# Nanobody substitutions against a proteophosphoglycan

The target is a proteophosphoglycan from *Fulvimarina pelagi*: MMNDTNRTDSAGLAALAARAEGASATGAPVERWNPPYCGKIDMRIARDGRWFYQGSPIERPSLVRLFASVLKVEGDGETYLVTPVEKLIITVEDAHFIAVEVARHLEGEEPALTFRTNIGDLVTAGPDHAIELPDVLDDAFTPYLLVRAGLRAKLSRPVAMEVAEWLEKDADGIFLRSGGVRFAGPKGGLADE

The starting nanobody, numbered sequentially along its chain: QVQLQESGGGLVQPGGSLRLSCTASESNFILFYMGWYRQISGKERELVARIYSEDDSTDYSDSVKGRFTITRDNTKNTVYLQMNSLKRGDTAVYYCNALIEYDDKISRIWGQGTQVTVSS

This is the structural model for those sequences.
Amino acid sequence: MMNDTNRTDSAGLAALAARAEGASATGAPVERWNPPYCGKIDMRIARDGRWFYQGSPIERPSLVRLFASVLKVEGDGETYLVTPVEKLIITVEDAHFIAVEVARHLEGEEPALTFRTNIGDLVTAGPDHAIELPDVLDDAFTPYLLVRAGLRAKLSRPVAMEVAEWLEKDADGIFLRSGGVRFAGPKGGLADE
Amino acid sequence: QVQLQESGGGLVQPGGSLRLSCTASESNFILFYMGWYRQISGKERELVARIYSEDDSTDYSDSVKGRFTITRDNTKNTVYLQMNSLKRGDTAVYYCNALIEYDDKISRIWGQGTQVTVSS
Repeated sequence: MMNDTNRTDSAGLAALAARAEGASATGAPVERWNPPYCGKIDMRIARDGRWFYQGSPIERPSLVRLFASVLKVEGDGETYLVTPVEKLIITVEDAHFIAVEVARHLEGEEPALTFRTNIGDLVTAGPDHAIELPDVLDDAFTPYLLVRAGLRAKLSRPVAMEVAEWLEKDADGIFLRSGGVRFAGPKGGLADE
Repeated sequence: QVQLQESGGGLVQPGGSLRLSCTASESNFILFYMGWYRQISGKERELVARIYSEDDSTDYSDSVKGRFTITRDNTKNTVYLQMNSLKRGDTAVYYCNALIEYDDKISRIWGQGTQVTVSS
């Protein structure tokens, strides 16, 4: 017995948006809430940073930003959509966000790298936003940036290549400076570096 | 700014009926739903009913299901709540509510509220 039509996906998304908006409007940080676990929902963040609900892409950027505002990662490694009264597991295939732009600027002699995510957040790598610079794997240099609440942004390939141009080397190895912090770079370096 | 204007509240005896209406003041926004919340004295605001703009599907709280009906008039940008078989426990301030997108931001907007009193 089929009780769903193509209309169910739209009504379900709007209802979920209402729950997320209610939580976001409280103004309280999601980190303060420890509500009961109420199950897993069919929301998915794909490897390319696109969001899906019940198999359909969430195309409105405003909806994506709303849902992102109430996400957190807990100690079990799962990603939760959180309200004051419930938390729901979602599926994240790789990272929660994609860093799609980077700008380097100097504060005095100290560099600061500010990234823009695919949902519009601006994040400066530094003491509050660590960047991981892993060894090359399968010919890819894929750094990850901590955004907040355990949520990470994967650097897109163009952004990763810009960051690679700013790696430095001394007697202790390869590193990246940003925001007053020295981040350890890939130990084997990049292919030509 | 989008504003919501309610009407139709008042005093009614148990078993009676009322019809609330709510009209949005503008149309330069994307509407996700319109509906009604209520605040019973001493309690938090609770959902009563809402109707989704895309497909006219509805949600009702269990306490009103079967007695209240929400409908929408697409030509007037208006939502109605038909309240039948009213009980003393339905006494509350009823707030029109909408979930909208305006200026690339999703938010809820609220009317000023209309009093419904069910009493002998």

Every structure and binding effect described here is computed rather than measured.

## 1. Tyr52 to Leu

Changing Tyr52 to Leu is predicted to weaken binding sharply. This CDR2 tyrosine lies against Ala14 and Ala15 of a target helix, and with leucine the complex cannot be modelled reliably. Alanines leave a shallow surface, which a flat ring probably covers better than a branched chain.

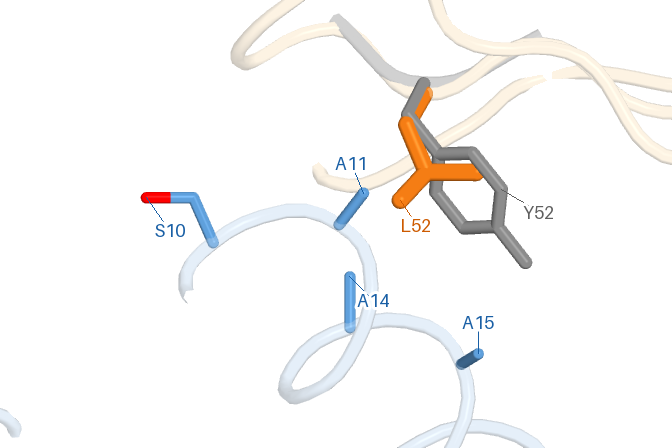
Tyr52 to Leu on the earlier pose near target Ala14 and Ala15, with the old side chain gray, the new one orange and target residues blue. Only one of the repeated predictions is pictured each time, with dashes for its possible hydrogen bonds; the text goes by what most predictions agree on, which may be fewer bonds.

## 2. Ser107 to Asn, Arg108 to Leu

Take Ser107 to Asn with Arg108 to Leu, in CDR3: predicted binding suffers badly, and no convincing pose remains. Ser107 only grazes target Glu21, whereas Arg108 forms a salt bridge with it and hydrogen-bonds to the target's Ala18 backbone. Leucine can do neither, making it the likelier cause, though the pair is not separated.

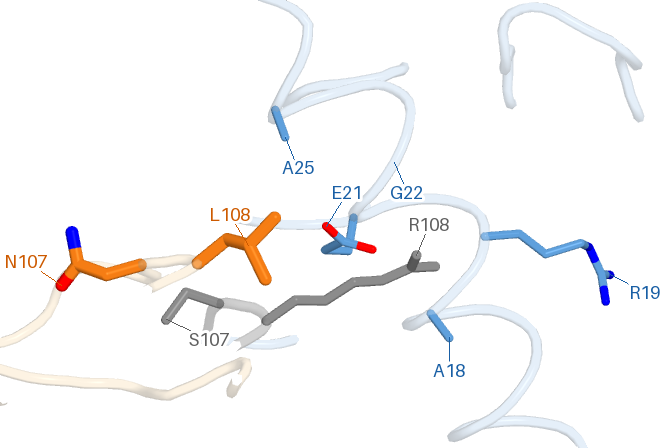
Arg108 to Leu and Ser107 to Asn, near target Ala18 and Glu21.

## 3. Asp55 to His

Relative to the current lead, still the starting design, Asp55 to His makes the predicted interaction far weaker. The CDR2 aspartate rests against target Arg7, and the mutant finds no dependable placement. Losing a negative charge beside an arginine is a plausible reason.

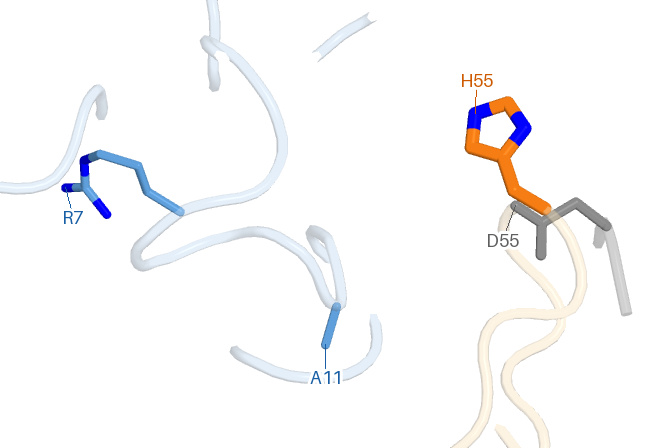
Asp55 to His, near target Arg7 and Ala11.

## 4. Glu54 to Thr

Glu54 to Thr signals a large predicted loss of affinity, leaving the pose uncertain. This CDR2 glutamate touches and hydrogen-bonds to target Ser10. Threonine can also hydrogen-bond, but may be too short to reach.

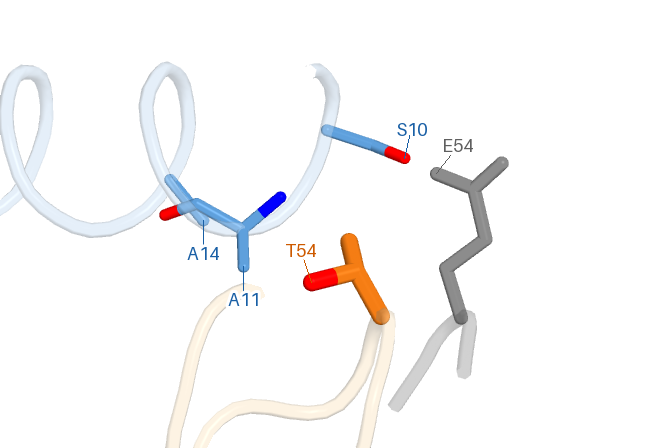
Glu54 to Thr, near target Ser10, Ala11 and Ala14.

## 5. Ser57 to Glu

If Ser57 is changed to Glu, binding is expected to be poorer. The CDR2 serine only brushes target Ala11, so the contacts do not explain why this mutant lacks a reliable pose.

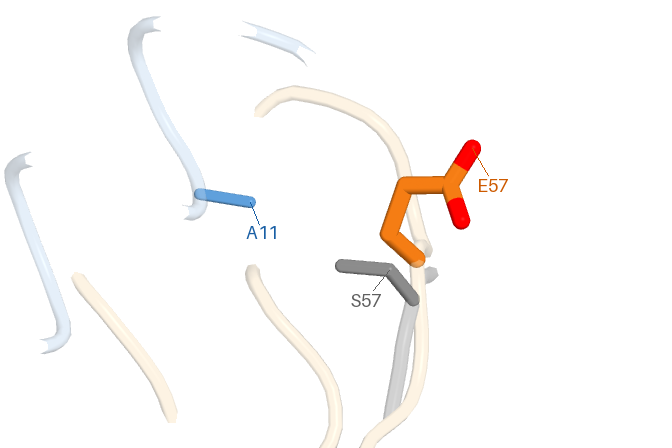
Ser57 to Glu, near target Ala11.

## 6. Ile30 to Tyr

With Ile30 changed to Tyr, the complex is predicted to form more readily. Both residues sit against target Arg60 from CDR1, but an aromatic face may suit the flat, positive guanidinium group better. The pose also shifts, bringing binder Tyr52 onto target Ala11, so the benefit need not be local. This mutant becomes the current lead.

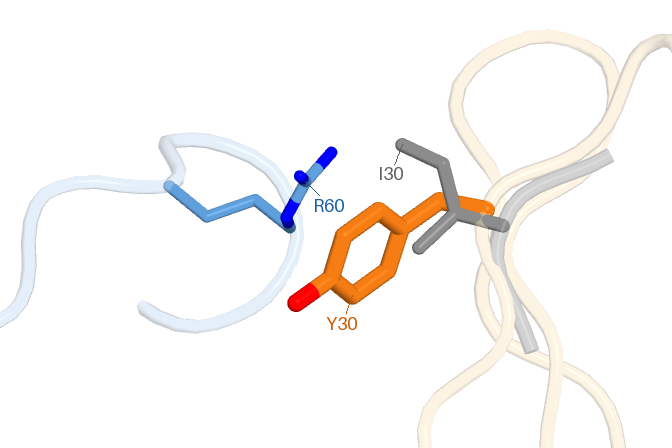
Ile30 to Tyr, near target Arg60.

## 7. Tyr52 to Phe, Ile106 to Val

Combining Tyr52 to Phe with Ile106 to Val is predicted to strengthen binding. Where tyrosine covers target Ala11 and Ala14, phenylalanine also reaches Arg7 and Ala15, perhaps settling better without the hydroxyl. In CDR3, the smaller Val106 keeps isoleucine's contacts with target Ser62, Leu63 and Leu66.

Binder Asp55 also gains a hydrogen bond to the target's Thr8 backbone, and binder Leu99 reaches target Ala14. Neither substitution can be credited alone, and both carry forward.

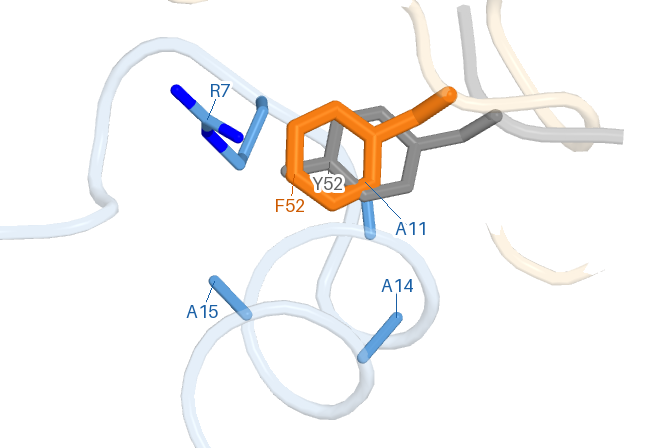
Tyr52 to Phe, near target Arg7, Ala11, Ala14 and Ala15.

## 8. Arg50 to Phe, Leu99 to Glu

Consider Arg50 to Phe with Leu99 to Glu: predicted binding falls steeply, with no trustworthy pose. Arg50 in CDR2 touches target Ala15, while Leu99 in CDR3 covers target Ala14, Ala17 and Ala18. A carboxylate would find little to compensate for its burial among those methyl groups, though losing the arginine may matter too.

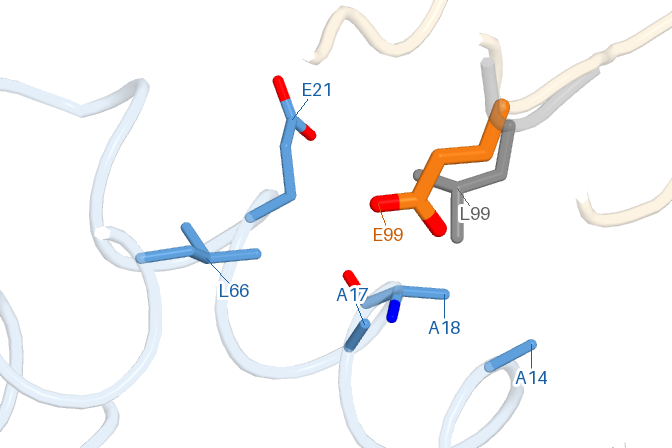
Leu99 to Glu on the earlier pose, near target Ala14, Ala17, Ala18 and Glu21.

## 9. Tyr33 to Leu, Glu101 to Asp

Against the current lead, Tyr33 to Leu with Glu101 to Asp makes the modelled interaction stronger. In CDR1, Tyr33 lies on target Ala18, whereas leucine only skims Ala14 and Ala18. In CDR3, Asp101 keeps the salt bridge to target Arg60 and the hydrogen bond to Ser62, but now nestles against Arg60 instead of Ser62.

Binder Arg108 recovers its hydrogen bond to the target's Ala18 backbone but loses packing on Glu21, and binder Leu99 leaves target Ala14. The shorter acid may hold the same polar contacts with less flexibility, but its contribution is not isolated. Both substitutions join the current lead.

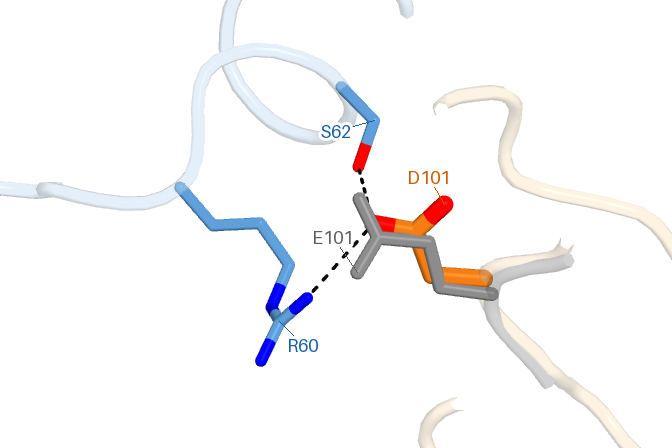
Glu101 to Asp, near target Arg60 and Ser62.

## 10. Tyr30 to Gln, Thr58 to Asp

Tyr30 to Gln with Thr58 to Asp points to a large drop in predicted affinity, and the pose becomes uncertain. Thr58 in CDR2 hardly meets target Arg7, while Tyr30 leans on target Arg60. Glutamine offers less nonpolar surface than either tyrosine or isoleucine, which may be the trouble, although Asp58 could contribute.

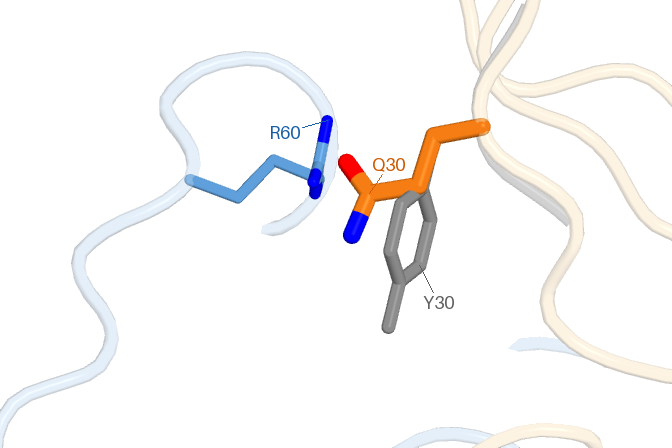
Tyr30 to Gln on the earlier pose, near target Arg60.

## 11. Leu33 to Asp, Phe52 to Val

If Leu33 becomes Asp and Phe52 becomes Val, binding is expected to be much poorer. No reliable complex emerges. Valine is probably too small to span the target's Arg7-to-Ala15 patch, and aspartate brings a charge near target Ala14 and Ala18. Either could account for the result.

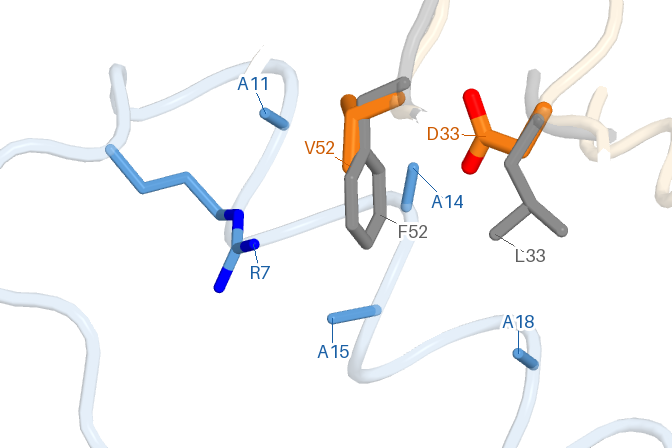
Phe52 to Val and Leu33 to Asp on the earlier pose, near target Arg7, Ala11, Ala14, Ala15 and Ala18.

## 12. Leu99 to Ala, Asp101 to Ala

With Leu99 and Asp101 both changed to Ala, the complex is predicted to form far less readily, and its geometry is unresolved. The first substitution trims the side chain covering target Ala17, Ala18 and Glu21. The second removes the carboxylate that engages target Arg60 and Ser62. Their separate costs are unknown.

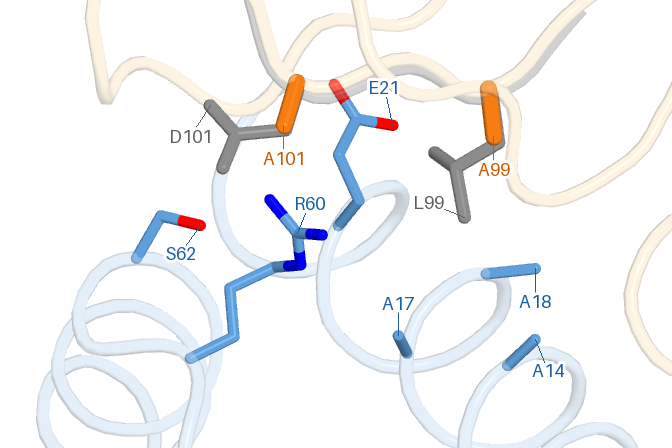
Leu99 to Ala and Asp101 to Ala on the earlier pose, near target Ala17, Ala18, Glu21, Arg60 and Ser62.

## 13. Phe52 to Leu

Phe52 to Leu is predicted to weaken binding greatly, leaving no credible pose in place of the ring's contacts with target Arg7, Ala11, Ala14 and Ala15. Leucine alone has now fared badly against both tyrosine and phenylalanine, suggesting that shape matters here as well as hydrophobicity.

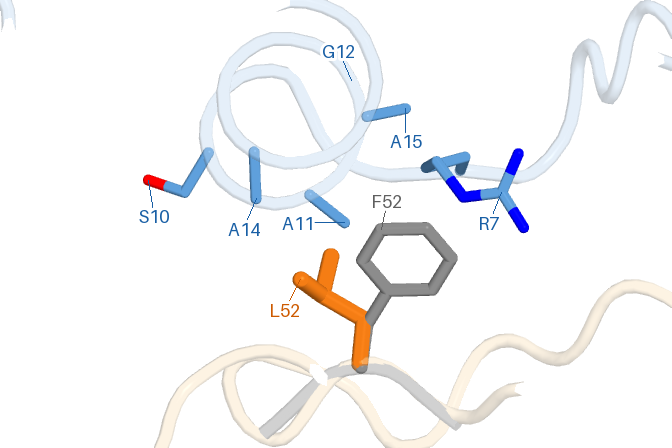
Phe52 to Leu on the earlier pose, near target Arg7, Ala11, Ala14 and Ala15.

## 14. Phe32 to Lys, Phe52 to Trp

Now take Phe32 to Lys with Phe52 to Trp: predicted binding is badly hurt, and the nanobody cannot be placed with confidence. Phe32 in CDR1 spans target Ala14, Arg60 and Leu63, so lysine would put a positive charge beside an arginine and a nonpolar patch. Tryptophan may also be too bulky at 52.

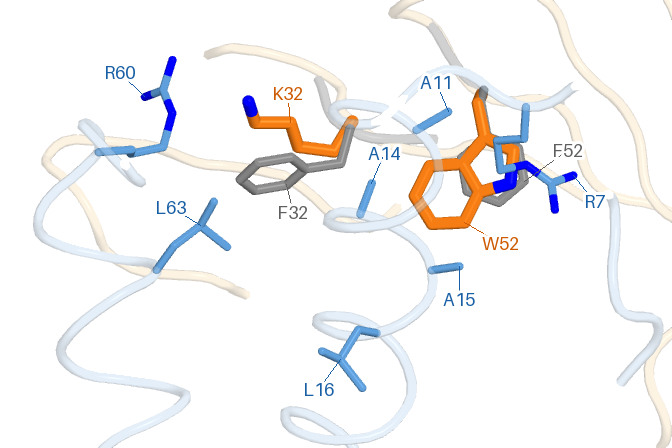
Phe52 to Trp and Phe32 to Lys on the earlier pose, near target Arg7, Ala14, Arg60 and Leu63.

## 15. Phe52 to Trp, Asp104 to Ile

Compared with the current lead, Phe52 to Trp with Asp104 to Ile makes the computed interaction much weaker, with no settled pose. Asp104 in CDR3 holds target Arg65 through a backbone hydrogen bond and a salt bridge, and isoleucine cannot supply the charge. Trp52 appears in both this mutant and the last, but never alone, so its effect remains uncertain.

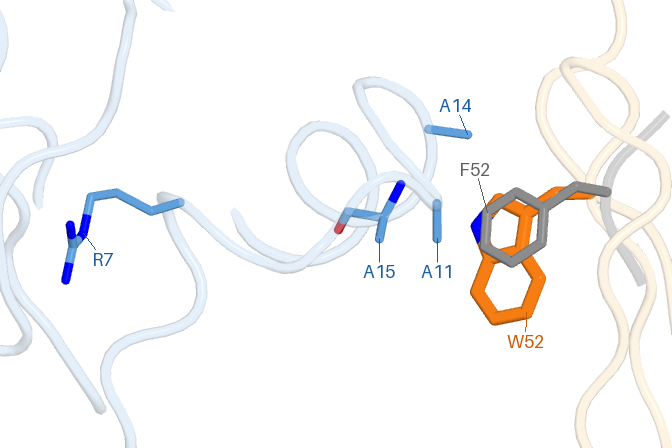
Phe52 to Trp, near target Arg7, Ala11, Ala14 and Ala15.

## 16. Phe32 to Trp, Ser57 to Thr

Phe32 to Trp with Ser57 to Thr signals a severe predicted loss of affinity and an unreliable pose. The larger ring may crowd target Ala14, Arg60 and Leu63. Binder Ser57 by now hydrogen-bonds to target Arg7, and threonine's extra methyl could disturb that geometry.

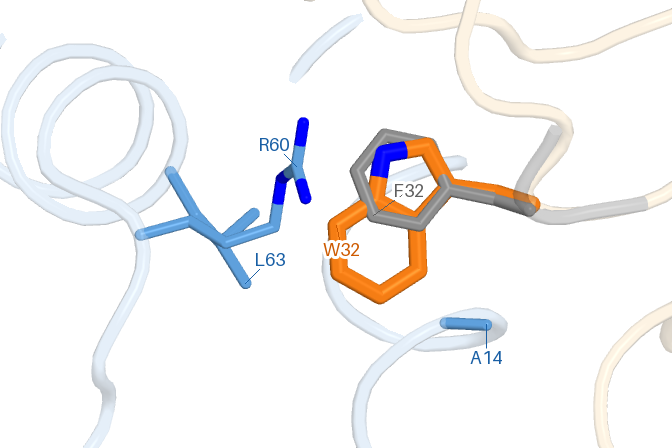
Phe32 to Trp, near target Ala14, Arg60 and Leu63.

## 17. Asp104 to Tyr

If Asp104 is changed to Tyr, binding is expected to be poorer. Both bonds to target Arg65 disappear, and the pose shifts so that the tyrosine lies on target Ala15. This single substitution suggests that the acid helps fix the nanobody's orientation.

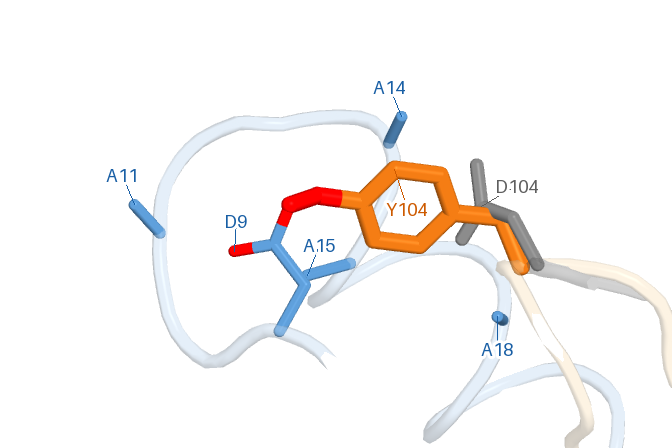
Asp104 to Tyr, with the old binder laid onto the new pose, near target Ala11, Ala14, Ala15 and Ala18.

## 18. Asp55 to Gly, Asp104 to Leu

With Asp55 changed to Gly and Asp104 to Leu, the complex is predicted to form much less readily, and no dependable pose survives. Glycine removes the side chain from a position that hydrogen-bonds to target Thr8, while leucine forfeits the salt bridge to target Arg65. Both losses probably count, though this mutant cannot apportion them.

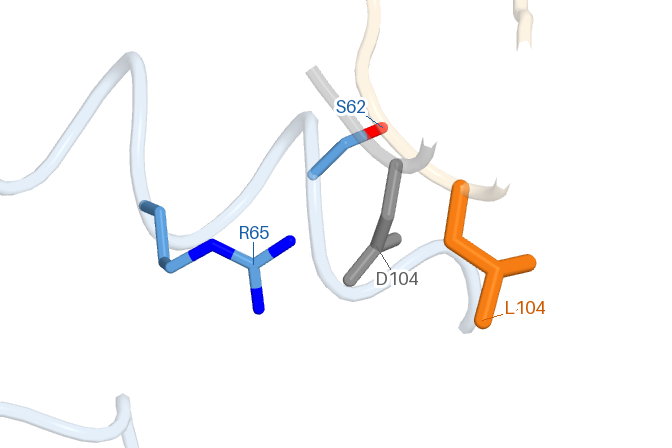
Asp104 to Leu on the earlier pose, near target Ser62 and Arg65.

## What this target wants

The best design is mutant 9, which carries Ile30 to Tyr, Tyr33 to Leu, Tyr52 to Phe, Glu101 to Asp and Ile106 to Val. It has a confidently modelled interface and is predicted to bind far better than the starting nanobody.

Its sequence: QVQLQESGGGLVQPGGSLRLSCTASESNFYLFLMGWYRQISGKERELVARIFSEDDSTDYSDSVKGRFTITRDNTKNTVYLQMNSLKRGDTAVYYCNALIDYDDKVSRIWGQGTQVTVSS

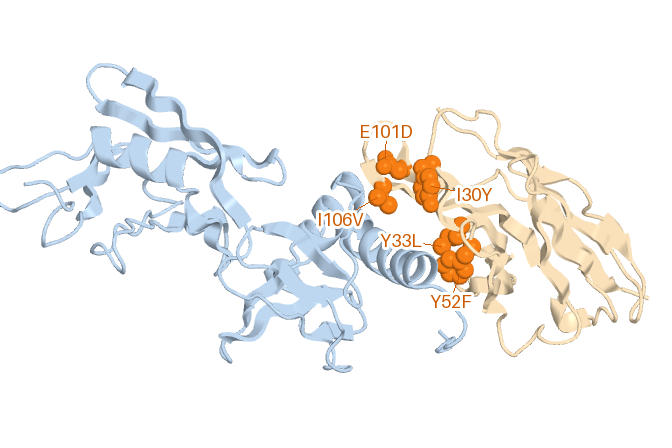
The final complex, with the target pale blue, the binder pale orange and side chains that differ from the start as orange spheres.

The predictions favor nonpolar cover for the target's helices. That means a six-membered aromatic ring at binder position 52 over the target's alanine patch, with binder Phe32, Leu99 and Val106 covering the neighboring alanines and leucines. They also favor binder Tyr30 against target Arg60.

Around this core, they favor matched charges: binder Asp59, Asp101 and Asp104 pair with target Arg7, Arg60 and Arg65 respectively, and binder Arg108 pairs with target Glu21. In CDR2, Glu54, Asp55 and Ser57 are best kept facing the target's Arg7-to-Ser10 stretch.

The clearest things to avoid, from single substitutions, are leucine at 52, threonine at 54, histidine at 55, glutamate at 57 and tyrosine at 104. Less certainly, since the evidence comes from pairs, the predictions disfavor tryptophan at 32 or 52, charges against the nonpolar patches, and removing the charge at 101 or 108.